The starting design is a minibinder of 83 residues, and the prediction finds no settled way for it to sit on its target, the N-acetyltransferase YvbK from Mucispirillum. Every structure and every verdict on binding that follows is computed, and none has been tested by experiment.

The target sequence is: MLIIKQYPHEMEIPYHLLLDADPSKKLVDKYLSCGILFGAFYNAELAGECLLIFHKNTAEIINLAVLEKYQNKSIGKSLISMAENQALLCGYKCIEIGTTEHLVKYYEKLGYKYNKTIKDFFVKNYEFPVIDNGIILKNMIRLMKNL

The binder starts as: MFLKNATLEEIIEKIKEAKINEVLQATYEDLYVDVWKEAENGYFVIGSKIPIFAPDAEAYAKLVDSLEEVKEIIKEFLEEVRK

Co-folded model of the target and the binder:
Amino acid sequence: MLIIKQYPHEMEIPYHLLLDADPSKKLVDKYLSCGILFGAFYNAELAGECLLIFHKNTAEIINLAVLEKYQNKSIGKSLISMAENQALLCGYKCIEIGTTEHLVKYYEKLGYKYNKTIKDFFVKNYEFPVIDNGIILKNMIRLMKNL
Amino acid sequence: MFLKNATLEEIIEKIKEAKINEVLQATYEDLYVDVWKEAENGYFVIGSKIPIFAPDAEAYAKLVDSLEEVKEIIKEFLEEVRK
């Protein structure tokens, strides 16, 4: 059974998931306290997390990871839906995510649409090459969904 | 929209009329339930013993593809919160 809840503040920060999604601990630590961290628990085991932050006029899913052994169970979709529901109920009309070219189609199936490309984002904002599934990341693709 | 002390039939009728991306919030017996209509045949159902966005809330959650499944999962979540 899947349970999604705000990550308990008494539990250890799940860096193994947060850093899988964003390998910069410096950036992760900056935004970690700025929003709502959701944990997904599959049969009481932490399977994934989603960090939702709020800007003045839009919400953003700024970190999302699911443990490899729990992938293909729709846990990522469930975490995204929980974050979207929270943003809608907080009065936001728009939610954003920054992703890579290889994941754009995944988010498009969830109702996200292309907004803009930030050229060389991963080259300019990280000290070392960021690699995801054997691909050196360069550009960030910003996607938006109307709520 | 919030339905206090709703029946399953009232919840289903309201979500049937809902636009895509509308959220129905309701109480059903001991359950706080949200039903988000994510698509024409896509529903995200959230259930909790206490208000769903309370800091200590533990929300049961499931994506389902039909109104019949919405009914079934709400009943299942109610059984879980009563344990």

Each round makes one change to the parent, meaning the best design so far, and compares the variant with it.

The first round makes F53H in a binder loop, and predicted affinity stays about level. Histidine keeps a flat ring at this position while adding polarity, but the binder is no more clearly placed with it than with phenylalanine. The starting design remains the parent.

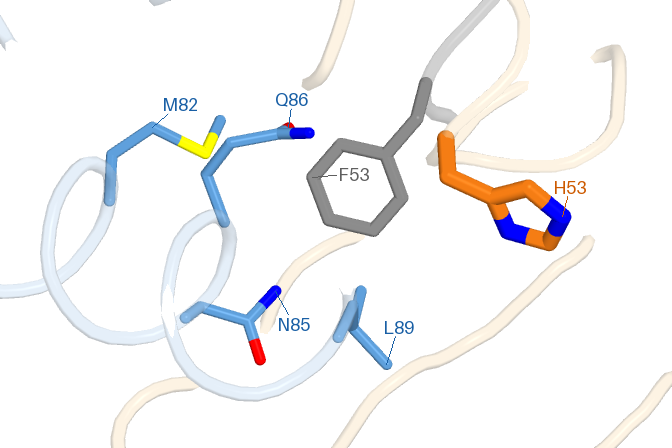
F53H near target M82, N85, Q86 and L89, with the old side chain in gray, the new one in orange and target residues in blue. Throughout, dashed lines are the polar contacts of just the one model drawn; some don't hold up in repeat predictions, and the text doesn't count them.

With A61R, in the binder's fifth strand, predicted affinity falls. A methyl group gives way to a long, positively charged side chain. Neither design docks convincingly, so the loss cannot be traced to a particular contact, and alanine stays.

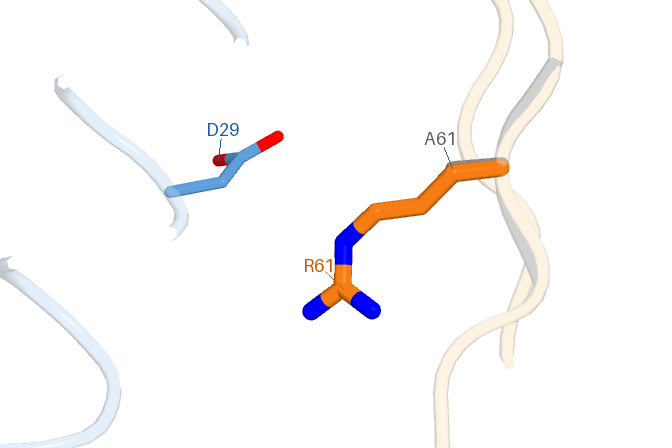
A61R near target D29, with the old binder laid onto the new pose.

E58D shortens an acidic loop residue and leaves predicted affinity essentially unchanged. Where the parent has no dependable placement, the variant shows D58 in a salt bridge with target K5. The charges are complementary, but the pairing brings no overall advantage and the change is not kept.

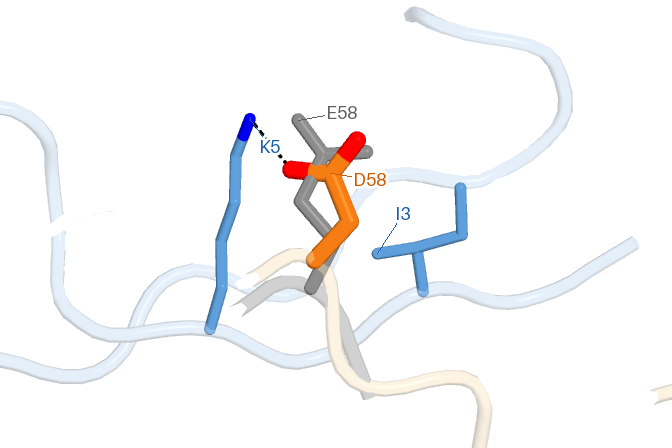
E58D with target I3 and K5.

A61M lowers predicted affinity. Methionine is flexible and nonpolar, so the earlier loss at this position is unlikely to be a matter of charge alone. The binder still lacks a reliable pose, leaving no contacts from which to argue further.

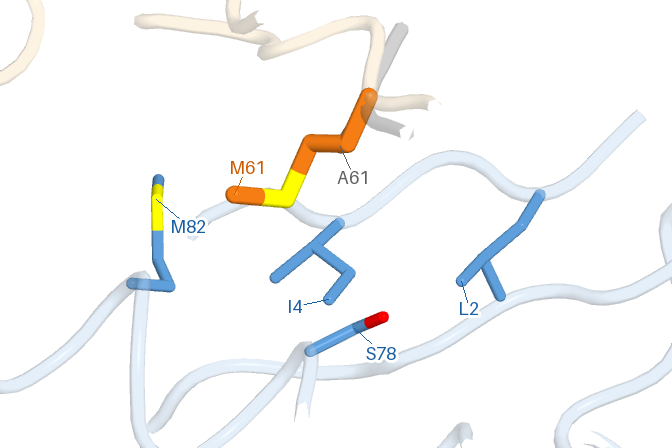
A61M among target L2, I4, S78 and M82.

Next comes F53N, which makes little difference to predicted affinity. The small amide rests against target L89, a contact that cannot be established in the unsettled parent. Since histidine gives a similar result, the design seems fairly indifferent to these replacements, and F53 is retained.

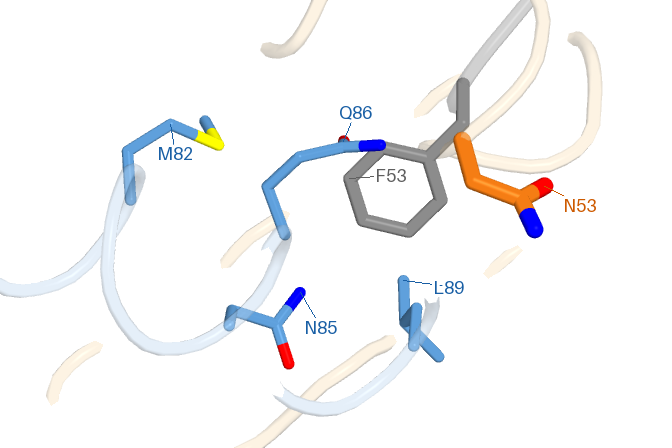
F53N beside target M82, N85, Q86 and L89.

Predicted affinity falls with A61I. Isoleucine branches at its beta carbon, a shape that generally suits strands, yet the binder's placement remains uncertain. All the replacements tried here so far are considerably larger than alanine, though without a pose crowding is only a conjecture.

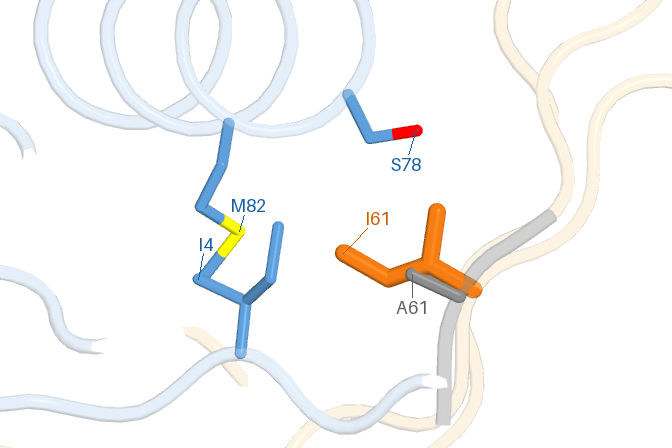
A61I with target I4, S78 and M82.

E80H, in the binder's second helix, also brings predicted affinity down. It removes a negative charge and introduces a ring that is less favorable in a helix. No trustworthy interface appears before or after, so the cause stays open and the change is dropped.

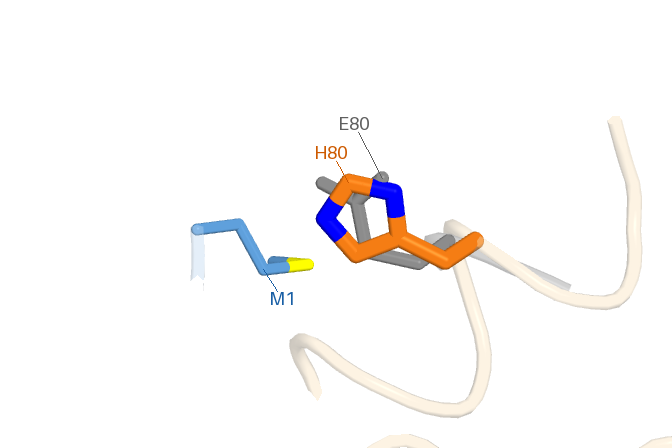
E80H near target M1.

The loop change P55N reduces predicted affinity. Proline restricts the backbone, and asparagine may let the loop move more freely. That is an inference from general chemistry, as neither version settles on the target.

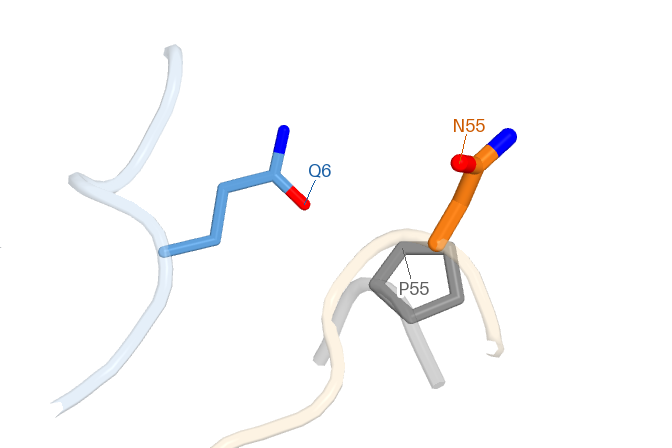
P55N near target Q6.

When A57D adds a charge to the same loop, predicted affinity drops. The new carboxylate has no identifiable partner in a complex that is still poorly defined, and the contacts offer no explanation. The parent is still the starting design.

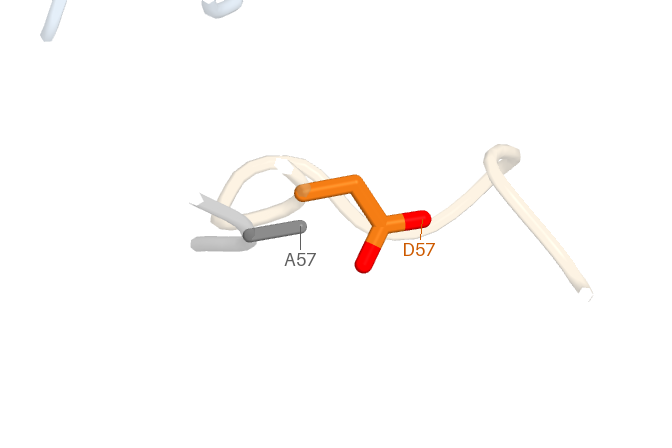
A57D, with no target residue close enough to be drawn.

E38Q, in the binder's third strand, raises predicted affinity sharply. The binder now takes a defined position, with Q38 hydrogen-bonded to S81 on a target helix. Glutamine has about the reach of glutamate, but it is neutral and can donate hydrogen bonds as well as accept them. It may therefore be easier to bury against the helix, although this bond alone hardly explains so large an effect.

The variant becomes the parent. In its pose, the binder's sheet lies against the target helix, while its fifth strand pairs through the backbone with the target's N-terminal segment.

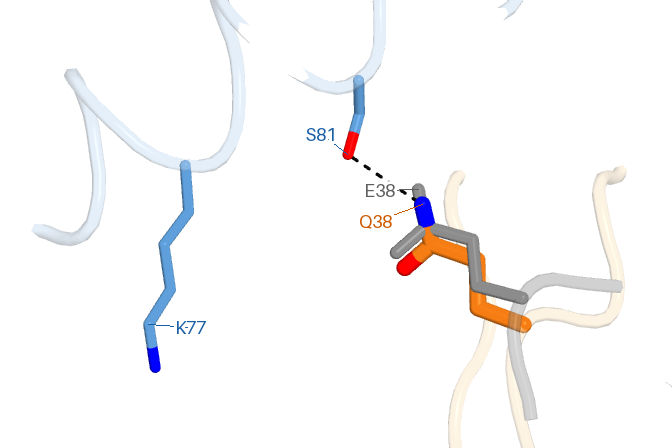
E38Q with target K77 and S81.

A61R is tried again on this parent, and predicted affinity falls steeply. Binder A61 makes a backbone hydrogen bond with target L2 and lies against target I4, whereas with arginine the defined pose disappears. A long, charged side chain probably cannot be accommodated in this nonpolar spot without disturbing the pairing of the chains.

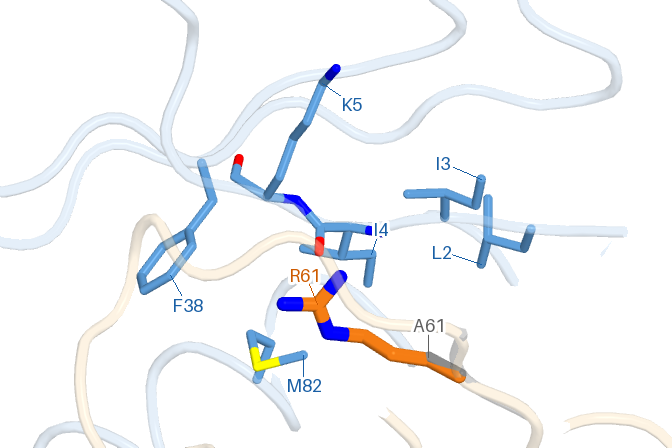
A61R among target L2, I3, I4, K5, F38 and M82, with the variant laid onto the earlier design's pose.

F44Y, in the fourth strand, causes a large fall in predicted affinity. The parent's phenylalanine presses against target S78, S81 and M82, and the tyrosine variant no longer docks reliably. The only addition is a hydroxyl, which suggests that the ring sits where there is either no room for that group or no suitable partner for it. F44 stays.

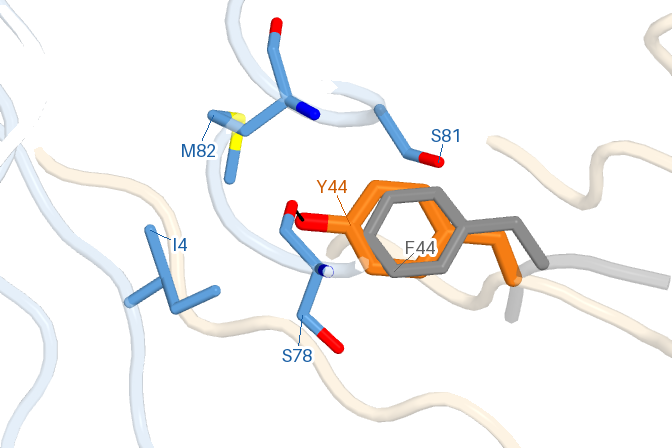
F44Y with target I4, S78, S81 and M82.

With L63R, at the far end of the fifth strand from the loop, predicted affinity drops a long way. Binder L63 leans on target K77, whose side chain offers a stretch of hydrocarbon beneath its charged tip. Arginine would put another positive charge beside that lysine, a plausible reason why the pose dissolves. The parent keeps its leucine.

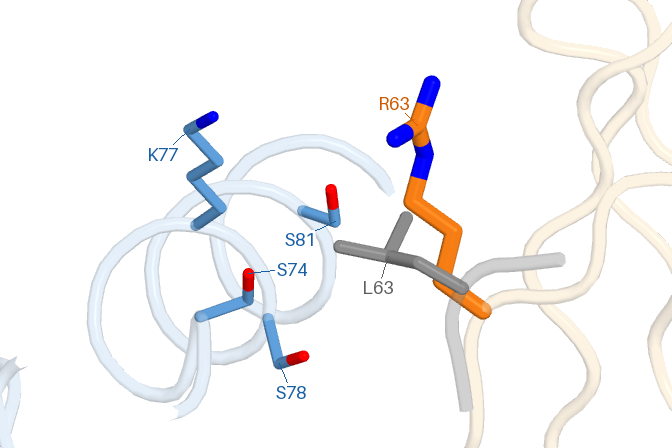
L63R beside target S74, K77, S78 and S81.

A59L, also in the fifth strand, raises predicted affinity. Alanine contributes a backbone hydrogen bond with target I4; leucine preserves it and also reaches target M82. The longer nonpolar side chain seems to fill space between the target's strand and helix. Elsewhere, binder W36 picks up target L88 and binder E58 meets target I3, while binder F53 leaves target N85. A59L joins E38Q in the parent.

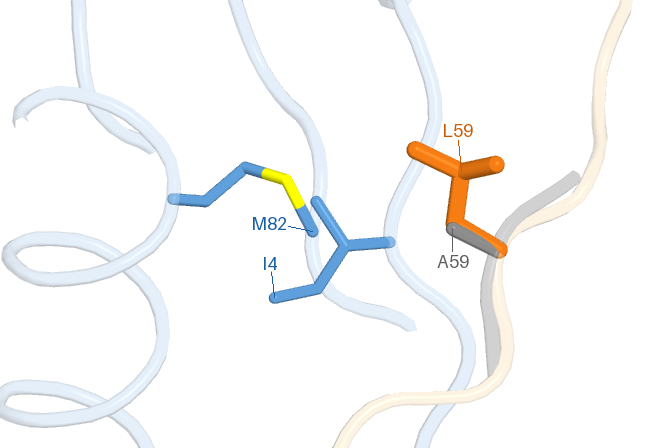
A59L with target I4 and M82.

The next round makes A61V, and predicted affinity rises greatly. In the current parent, A61 engages target L2 only through its backbone hydrogen bond. Valine keeps that bond and fits its side chain against target L2 and I4, and the change is carried forward.

The likeliest reading is a small nonpolar space that valine fills and longer side chains overfill. Isoleucine is only one carbon larger, however, and both it and methionine were tried on the undocked starting design, so their losses do not fix a size limit in this pose.

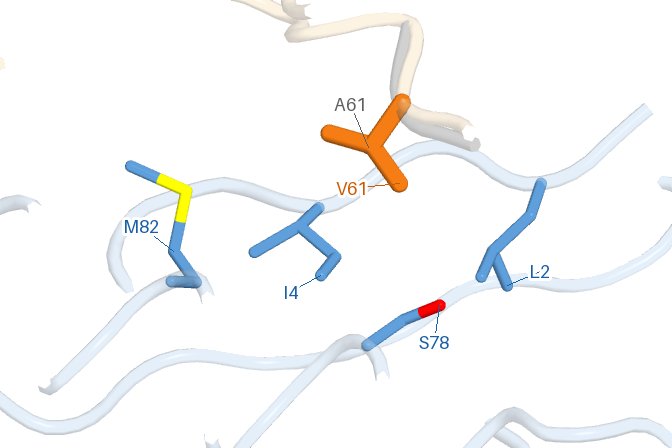
A61V among target L2, I4, S78 and M82.

Predicted affinity rises with W36L, in the third strand. Tryptophan spreads over target S81, E84, N85 and L88, while leucine touches only N85. Other parts of the binder close in, however: N21 hydrogen-bonds to the backbone of target N146, V23 meets target N85, and Q25 meets target L89. The bulky ring may have been propping the surfaces apart, so that a smaller side chain lets the second strand settle. This variant becomes the parent.

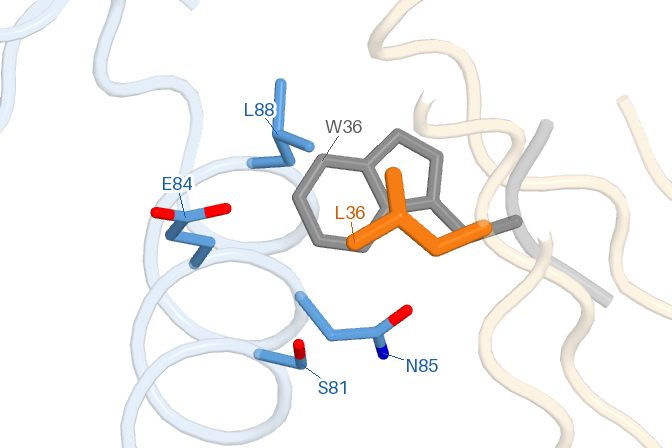
W36L with target S81, E84, N85 and L88.

D34N, in the same strand, leaves predicted affinity about where it is. Acid and amide both hydrogen-bond to target N85, so that bond does not appear to need a charge. Binder L36 gains a contact with target L88, but binder V23 and I46 lose target N85, and Q25 loses target L89. The rearrangement yields no net benefit, and D34 is retained.

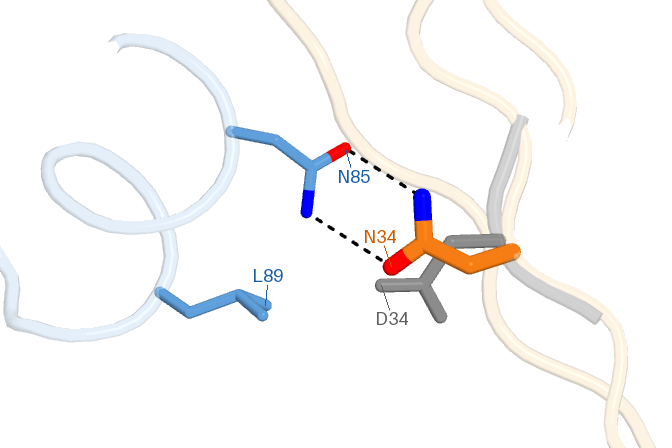
D34N with target N85 and L89.

E58D, repeated on the present parent, has no appreciable effect on predicted affinity. Glutamate already forms a salt bridge with target K5, and aspartate maintains it while also touching target I3. Either length of acid evidently reaches the lysine, and the parent stands.

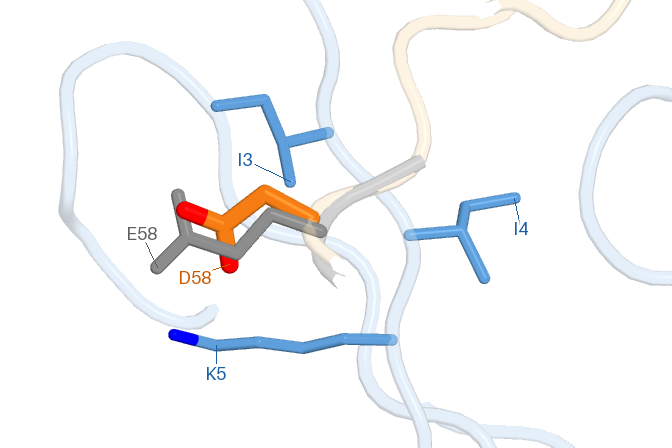
E58D beside target I3, I4 and K5.

The best design overall carries W36L, E38Q, A59L and A61V. Its predicted affinity is far above that of the start, and its interface is modelled with confidence.

Its sequence is: MFLKNATLEEIIEKIKEAKINEVLQATYEDLYVDVLKQAENGYFVIGSKIPIFAPDAELYVKLVDSLEEVKEIIKEFLEEVRK

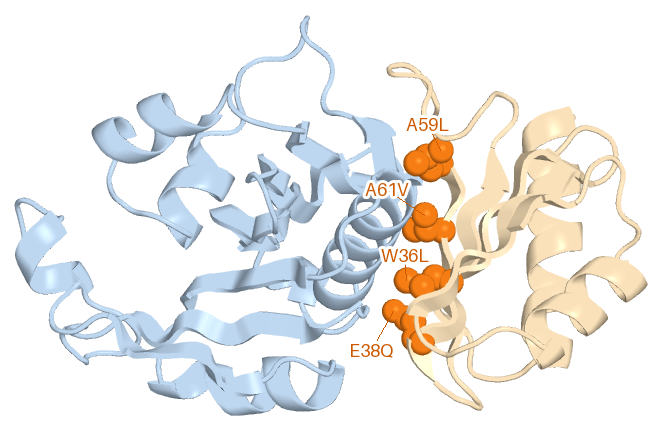
The whole final complex, with the target in pale blue, the binder in pale orange and the side chains that differ from the start as orange spheres.

The predictions favor a binder that pairs a strand with the target's N-terminal segment and lays its sheet over the helix spanning target K77 to L89. Binder positions 59 and 61 carry the pairing, with backbone bonds to target I4 and L2, respectively. Both do best with a fitted aliphatic side chain: leucine at 59 to reach target M82, and valine at 61 against target L2 and I4. Along the helix, the preferred residues are neutral glutamine at binder position 38 facing target S81, phenylalanine at 44 over target S78, S81 and M82, leucine at 63 beside target K77, and leucine in place of tryptophan at 36.

The margins appear more tolerant, accepting either acid at binder position 58 for target K5, and an acid or amide at 34 for target N85. Binder Y60, E76, F77 and E80 gather around target M1, and N21, V23 and Q25 cover the target's C-terminus and the end of its helix, though of these positions only 80 was varied, and only before the binder had docked. The predictions argue most strongly against arginine at binder positions 61 and 63 and a hydroxyl on the ring at 44, each of which costs the binder its modelled pose.